Student: The target is Immunity protein 8 of a polymorphic toxin system from Burkholderiaceae: MKAEIKSLHSLQLEDRLINYQPDDVSNFGTWIRAHIGPQGEAGSEAFDIEVCTPDWLKSQCAIEGPMWGRHMLIVEAYDYEAIKAVIERYVATCHGDDWAVIAAKLSRMGAWEFEDYQGR

The starting design is a 64-residue minibinder: SELKRIAKANVLFVKAQLAKGEMSLDEAKALTAKYLKEYEEAGMSDSDYKLFAQAFNRVLHRFR

A model of the two together, with the target as the first chain:
């Protein structure tokens, strides 16, 4: 079984990621929602990735204090096609006998929508 | 500045309340909206407003 990206959305814009443009391409941070499901099948689950630059991370640490670096894609500058390509490349490596195995691998890249639900 | 210190304290307050389970996500979203409106009315710069809005959204996303 292989995984496939069905869509990419900006959580800040609440729209397709292709429509997102930061004011400063070298100093930004945004949550991206990747809808990923089994290749060749309908349906998907959400995996959230924080795409950001080092300068933005420094600023957020100054506010929040120490941050765990999970589910981050750190880039020098915003480039939609480059970001999409990196995510696609990782997803293409996620193989497994069933979806649970694949979702566990995807959750290393992105915060899985069911990760924090109890009794699910 | 004083406004920035208040905003930082409010981010940490919302984070702590969510982490302790003493505030629901819906209550935290409503409180965040109230805070951001207050910062804008108090004359927070556009860059600082975006910075703190992102910090609040990071906290809220953690508990979605």
């Amino acid at each position: 079984m292989k995984a496939e990206i069905k869509s990419l959305h900006s959580l800040q814009l609440e729209d397709r990621l292709i429509n997102y443009q930061p004011d400063d391409v070298s100093n930004f941070g945004t949550w991206i929602r990747a809808h990923i499901g089994p290749q060749g099948e309908a349906g998907s689950e959400a995996f959230d990735i924080e795409v950001c630059t080092p300068d933005w991370l420094k600023s957020q640490c100054a506010i929040e204090g120490p941050m765990w670096g999970r589910h981050m894609l750190i880039v020098e500058a915003y480039d939609y096609e480059a970001i999409k390509a990196v995510i696609e490349r990782y997803v293409a490596t996620c193989h497994g006998d069933d979806w649970a195995v694949i979702a566990a691998k995807l959750s290393r890249m992105g915060a899985w929508e069911f990760e924090d639900y109890q009794g699910r | 500045s004083e406004l920035k210190r208040i905003a930082k304290a409010n981010v940490l307050f919302v984070k702590a309340q969510l982490a302790k389970g003493e505030m629901s996500l819906d209550e935290a979203k409503a409180l965040t909206a109230k805070y951001l409106k207050e910062y804008e009315e108090a004359g927070m710069s556009d860059s600082d407003y975006k910075l703190f809005a992102q910090a609040f959204n990071r906290v809220l996303h953690r508990f979605r």

Where do they meet?

Tutor: The binder's first and third helices lie against a target helix bearing Trp56, Gln60, Ile63 and Glu64. Helix 3 also reaches target strands carrying Trp31, Arg33, Asp48 and Glu50. All structures and outcomes here are computed, and none is measured. Each variant is built on and compared with the template, the best design so far.

Student: In the binder, Leu12 touches target Glu64, Leu51 meets Ser59, Gln60 and Ile63, and Arg64 pairs with Asp48 near Arg33. With Leu12Phe + Leu51Tyr + Arg64Gln, is binding tightened or loosened?

Tutor: Loosened, by the look of the prediction. No reliable bound arrangement emerges, so I cannot separate the effects of two bulky rings from that of removing a charge.

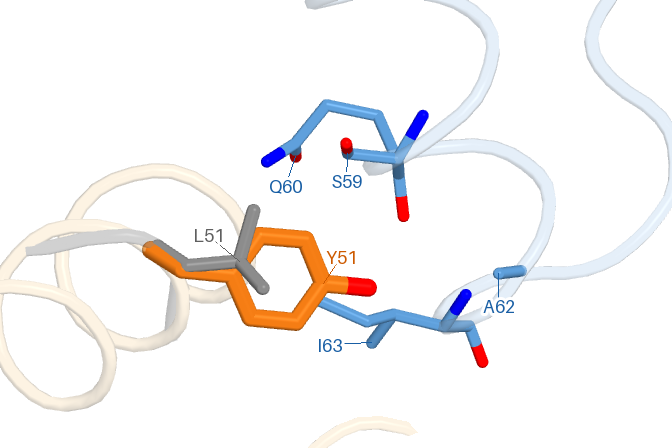
Leu51Tyr, overlaid on the template's pose, has the old side chain in gray, the new in orange, and target Ser59, Gln60 and Ile63 in blue. Throughout, dashed lines are the polar contacts of just the one model drawn; the text goes by what most predictions agree on, which may be fewer bonds.

Student: Binder Arg58 lies against target Glu50, Trp56, Gln60 and Met67, with salt bridges to Glu50 and Glu64. Your verdict on Arg58Leu: tighter, looser or the same?

Tutor: Looser, as modelled, and the binder's placement becomes uncertain. A short, branched hydrocarbon cannot form those salt bridges and presumably finds nothing to replace them.

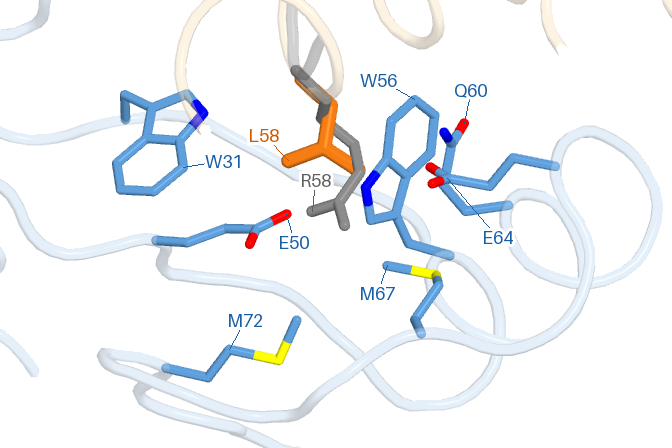
Arg58Leu is shown with target Glu50, Trp56 and Glu64.

Student: Does Arg58Met, replacing that same arginine, make this a weaker binder?

Tutor: Not weaker, just about equivalent in the prediction, so the template keeps arginine. The binder shifts, and Met58 settles against target Gly29, Thr30, Trp31, Glu50 and Trp56, with a backbone hydrogen bond to Trp31. These contacts of a flexible side chain may offset the lost salt bridges.

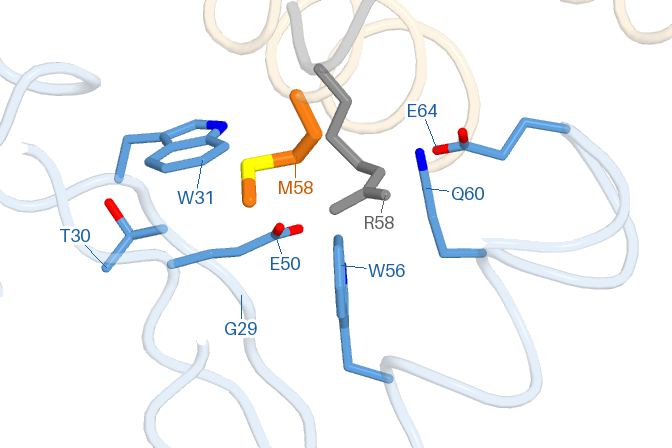
Arg58Met appears among target Gly29, Thr30, Trp31, Glu50 and Trp56.

Student: Gln54, on binder helix 3, touches and hydrogen-bonds to target Trp56. Would Gln54Asp make the binder better?

Tutor: Probably, yes. The predicted gain is large, and Asp54 enters the template. It keeps both interactions with Trp56, while binder Lys50 loses its salt bridge to target Asp23. The contacts don't explain the gain, though a shorter, charged side chain might accept the hydrogen bond more favorably.

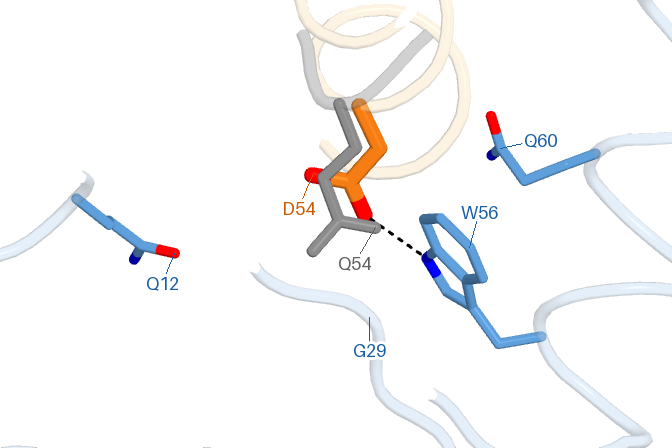
Gln54Asp is shown beside target Trp56 and Gln60.

Student: Binder His61 rests on target Trp31 and Asp48, hydrogen-bonding to the latter. Does His61Met give a better or a worse binder?

Tutor: Neither; it is predicted to stay comparable, and the template is unchanged. Methionine keeps Trp31 but gives up Asp48, suggesting that this hydrogen bond is dispensable.

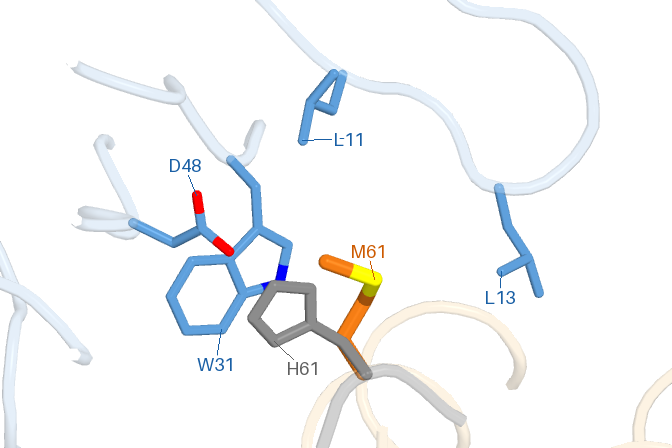
His61Met is drawn with target Trp31 and Asp48.

Student: Binder Ser47 and Phe63, also on helix 3, make no lasting contact with the target. What is the expected effect of Ser47Ala + His61Met + Phe63Ala?

Tutor: It is expected to enhance binding greatly, and all three join the template. Neither alanine engages the target, and Met61 lies on Trp31. Binder Arg62, however, trades target Glu64 for a salt bridge with Glu50, contact with Trp31 and a hydrogen bond to the Arg70 backbone. That rearrangement may be the benefit. His61Met alone is neutral, so the gain seems to need one or both alanines, perhaps together with it.

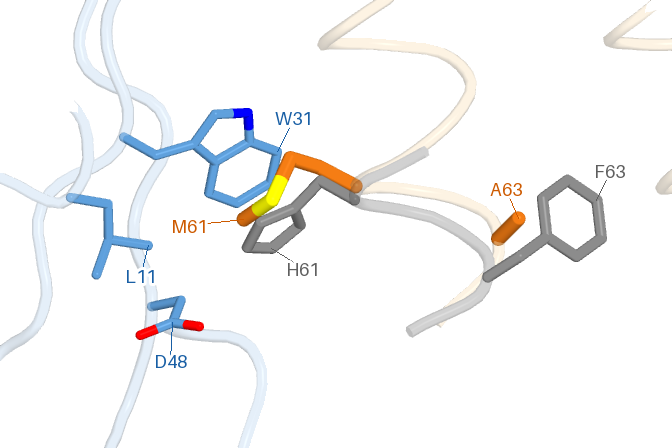
His61Met and Phe63Ala are shown with target Leu11, Trp31 and Asp48.

Student: On binder helix 1, Lys8 touches target Ile63 and hydrogen-bonds to the Ala62 backbone. Leu12 and Lys15 both meet target Glu64, the lysine through a salt bridge. Does Lys8Val + Leu12Trp + Lys15Arg tighten or loosen binding?

Tutor: It loosens it greatly, going by the prediction. Val8 only grazes Ile63, while Trp12 and Arg15 hydrogen-bond to the target backbone. Those bonds apparently fail to replace the lysines' interactions, although no single mutation can be blamed.

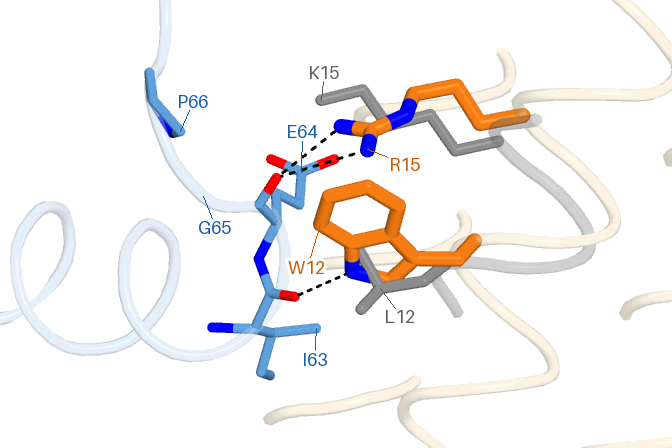
Leu12Trp and Lys15Arg appear beside target Ile63 and Glu64.

Student: Binder Arg58 still bridges target Glu50 and Glu64. What is the verdict on Arg58Lys: tighter, looser or the same?

Tutor: Much looser, as computed, with no dependable placement of the binder. Positive charge alone seems insufficient. Lysine lacks the broad, flat guanidinium group that lets arginine share hydrogen bonds between neighbors.

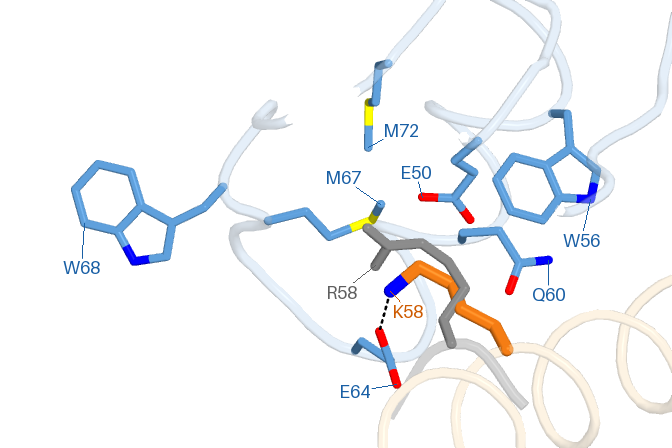
Arg58Lys is drawn among target Glu50, Trp56, Glu64 and Met67.

Student: Binder Asn57 only brushes target Trp31. I wonder whether Asn57Met makes a weaker binder.

Tutor: Not weaker, just equivalent in predicted binding, so Asn57 stays. Methionine reaches target Leu11, Leu13 and Trp31, and binder Met61 adds contacts with Leu11 and Asp48. Why the extra packing brings no benefit is unclear.

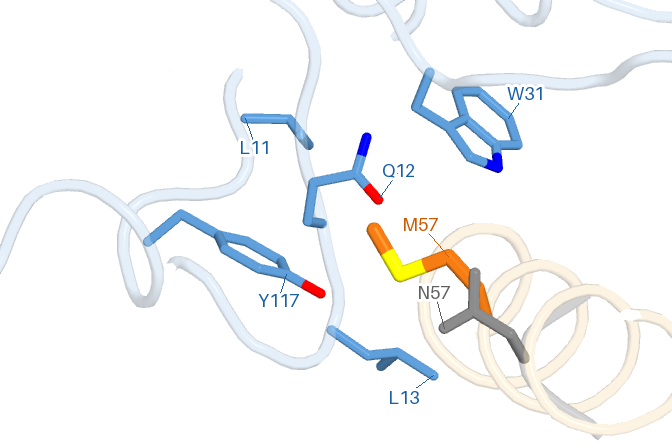
Asn57Met is shown with target Leu11, Leu13 and Trp31.

Student: Binder Leu12 leans on target Glu64. Would Leu12Phe alone make the binder better?

Tutor: Probably not; the prediction looks far worse. Phenylalanine still touches Glu64, and binder Asn57 gains target Leu13, so the contacts offer no clear cause. A rigid ring may fit beside the target helix less comfortably than leucine.

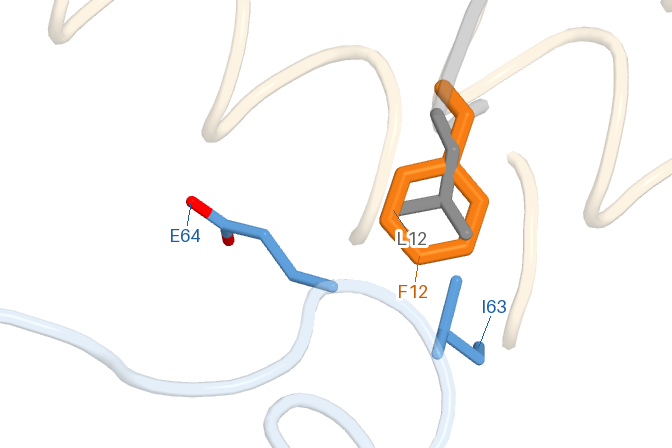
Leu12Phe appears next to target Ile63 and Glu64.

Student: Binder Asp54 hydrogen-bonds to target Trp56, while Met61 and, faintly, Asn57 touch Trp31. Could you assess whether Asp54Tyr + Asn57Tyr + Met61Gln gives a better or a worse binder?

Tutor: A worse binder, as modelled. Tyr54 spreads across the target around Trp31 and Trp56 and hydrogen-bonds to Glu50, Tyr57 meets Leu11 and Trp31, and Gln61 hydrogen-bonds to Asp48. Yet binder Arg58 loses its packing against Trp56 and Gln60, and Leu51 leaves Ile63. The new contacts may displace more valuable ones.

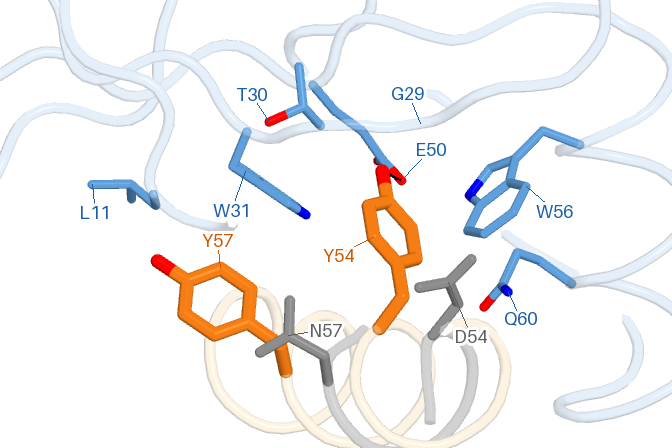
Asp54Tyr and Asn57Tyr are drawn with target Leu11, Trp31, Glu50 and Trp56.

Student: Binder Leu51 sits against target Ser59 and Ile63, and its backbone hydrogen-bonds to Gln60. With Leu51Phe, is binding tightened or loosened?

Tutor: Loosened a great deal, the prediction suggests. Phenylalanine retains those contacts, but binder Ala55 comes away from Ile63. The larger ring may prop the helices apart, which would also fit the poor result of the variant containing Tyr51.

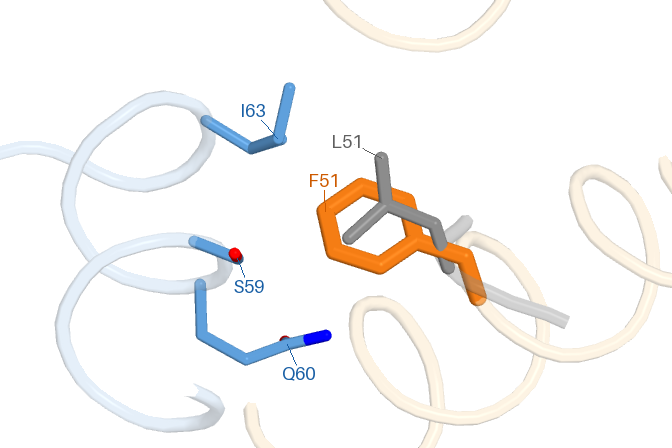
Leu51Phe is shown against target Ser59, Gln60 and Ile63.

Student: Binder Lys8 and Phe52 both touch target Ile63, and Asp54 bonds to Trp56. Give me a verdict on Lys8Arg + Phe52Met + Asp54Ile: tighter, looser or the same?

Tutor: Far looser, by prediction. Arg8 and Met52 keep Ile63, with Arg8 adding a hydrogen bond to its backbone. Ile54 touches Trp56 but cannot hydrogen-bond through its side chain, and the backbones of binder Leu51 and Ala55 lose their bonds to target Gln60. These polar losses plausibly contribute.

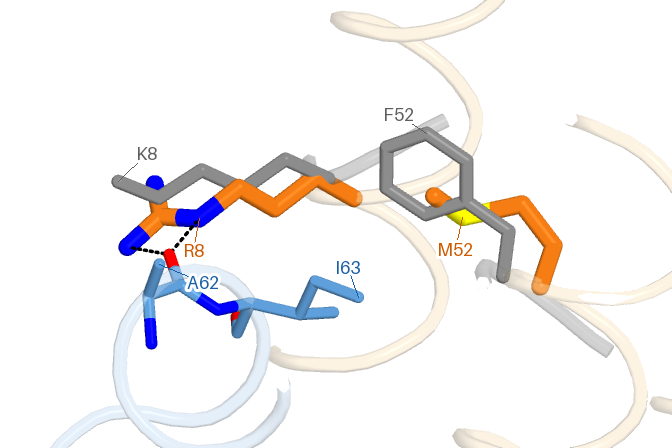
Lys8Arg and Phe52Met appear with target Ala62 and Ile63.

Student: Returning to binder Arg58, between the target's two glutamates, does Arg58Asn make a weaker binder?

Tutor: Yes, a weaker one is predicted. Asparagine hydrogen-bonds to target Trp31 but loses the arginine's salt bridges and packing. It is probably too short to recover much contact as methionine does.

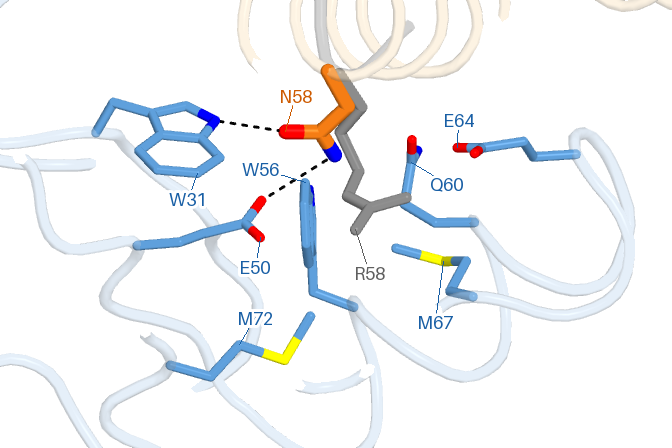
Arg58Asn is drawn with target Trp31, Glu50 and Glu64.

Student: Binder Lys15 lies along target Glu64 and pairs with its charge. In short, what is the expected effect of Lys15Asn?

Tutor: It is expected to diminish binding sharply. Asn15 has no stable partner, the binder shifts, and its Arg62 returns to Glu64, abandoning target Trp31, Glu50 and Arg70. The lysine's reach and charge may therefore help position the whole binder.

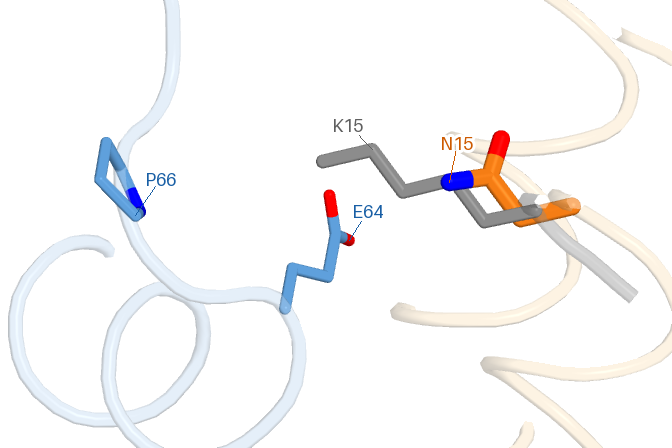
Lys15Asn is shown near target Glu64 and Pro66.

Student: Binder Lys15 and Arg58 share target Glu64, and Asn57 skims Trp31. Would Lys15Tyr + Asn57Leu + Arg58Lys make the binder better?

Tutor: Probably not; it looks far worse computationally, and the pose is too uncertain to read contacts from. Arg58Lys is already damaging alone, and tyrosine removes the charge at position 15. The leucine's effect cannot be separated out.

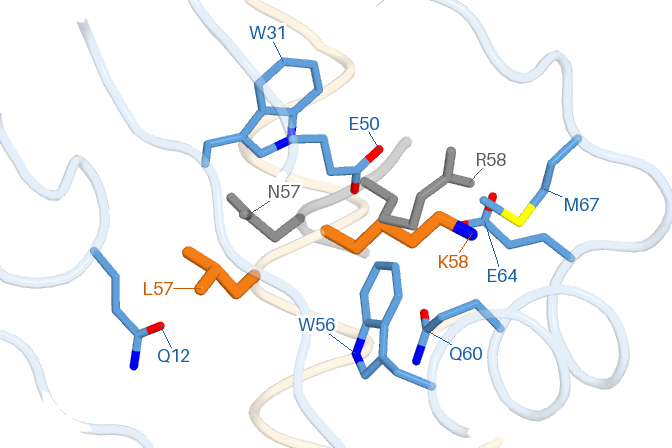
Arg58Lys and Asn57Leu appear among target Trp31, Glu50, Trp56 and Glu64.

Student: Besides its salt bridges, binder Arg58 covers target Trp56, Gln60 and Met67. Does Arg58Ser give a better or a worse binder?

Tutor: A much worse binder, as predicted. Serine hydrogen-bonds to target Glu64, but binder Lys15 loses that glutamate and Arg62 loses the target's Arg70 backbone. So small a residue probably leaves a gap and unsettles its neighbors.

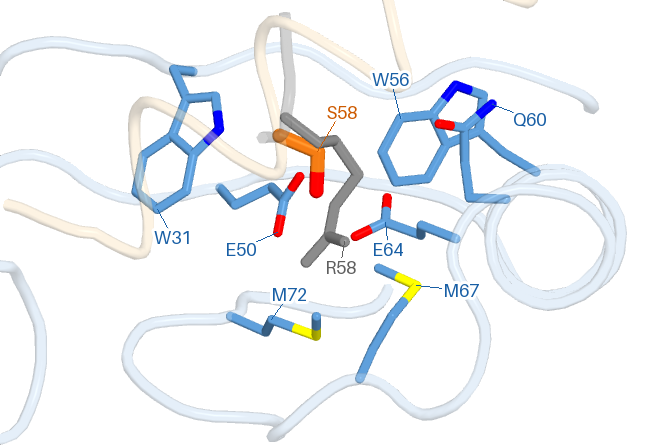
Arg58Ser is drawn with target Glu50, Trp56, Gln60 and Glu64.

Student: With binder Lys8 and Phe52 on target Ile63, and Asp54 on Trp56, does Lys8Arg + Phe52Met + Asp54Gln tighten or loosen binding?

Tutor: It loosens it greatly, by the look of the model. The Ile63 contacts persist, Gln54 hydrogen-bonds to Trp56, and binder Lys50 regains target Asp23, but Leu51 loses its backbone bond to Gln60. Undoing the favorable Gln54Asp likely contributes, though the other mutations may too.

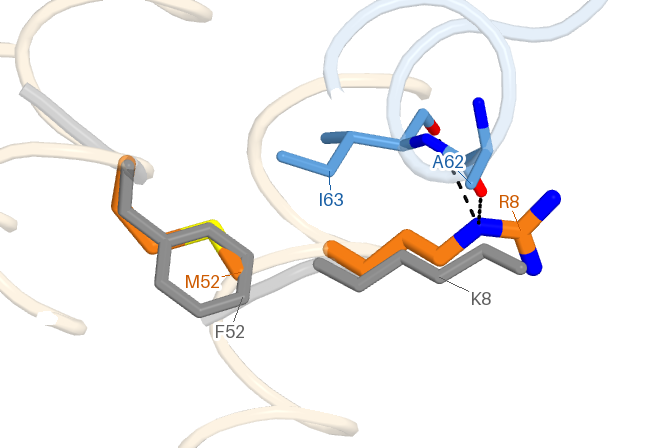
Lys8Arg and Phe52Met are shown beside target Ala62 and Ile63.

Student: Which design comes out best overall?

Tutor: The one carrying Ser47Ala + Gln54Asp + His61Met + Phe63Ala, which has a confidently modelled interface and is predicted to bind far better than the start: SELKRIAKANVLFVKAQLAKGEMSLDEAKALTAKYLKEYEEAGMSDADYKLFADAFNRVLMRAR

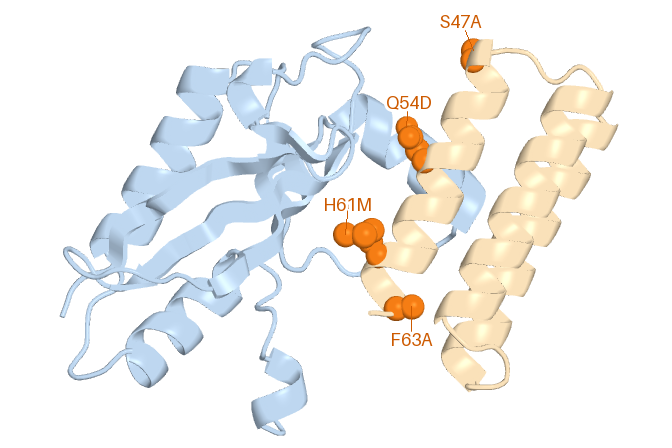
The whole final complex shows the target in pale blue, the binder in pale orange, and the side chains changed from the start as orange spheres.

Student: So what does this target want from a binder?

Tutor: The predictions favor long, positive side chains facing its glutamates: binder Arg58 between Glu50 and Glu64, Lys15 on Glu64, and Arg62 on Glu50. They favor aspartate at binder position 54, against target Trp56, and Met61 on Trp31 in combination with alanines at 47 and 63. In the best model, binder Lys8, Val11, Leu51, Phe52 and Ala55 surround target Ile63, while the helix 3 backbone hydrogen-bonds to Gln60.

They disfavor aromatic replacements for binder Leu12 and Leu51, loss of Lys15, and replacement of Arg58, even by lysine. Only methionine breaks even there, on the starting design and in a shifted pose. Extra hydrophobic contact around target Leu11 and Trp31 brings no predicted gain by itself, so preserving the charge pairs and the close fit around Ile63 comes first.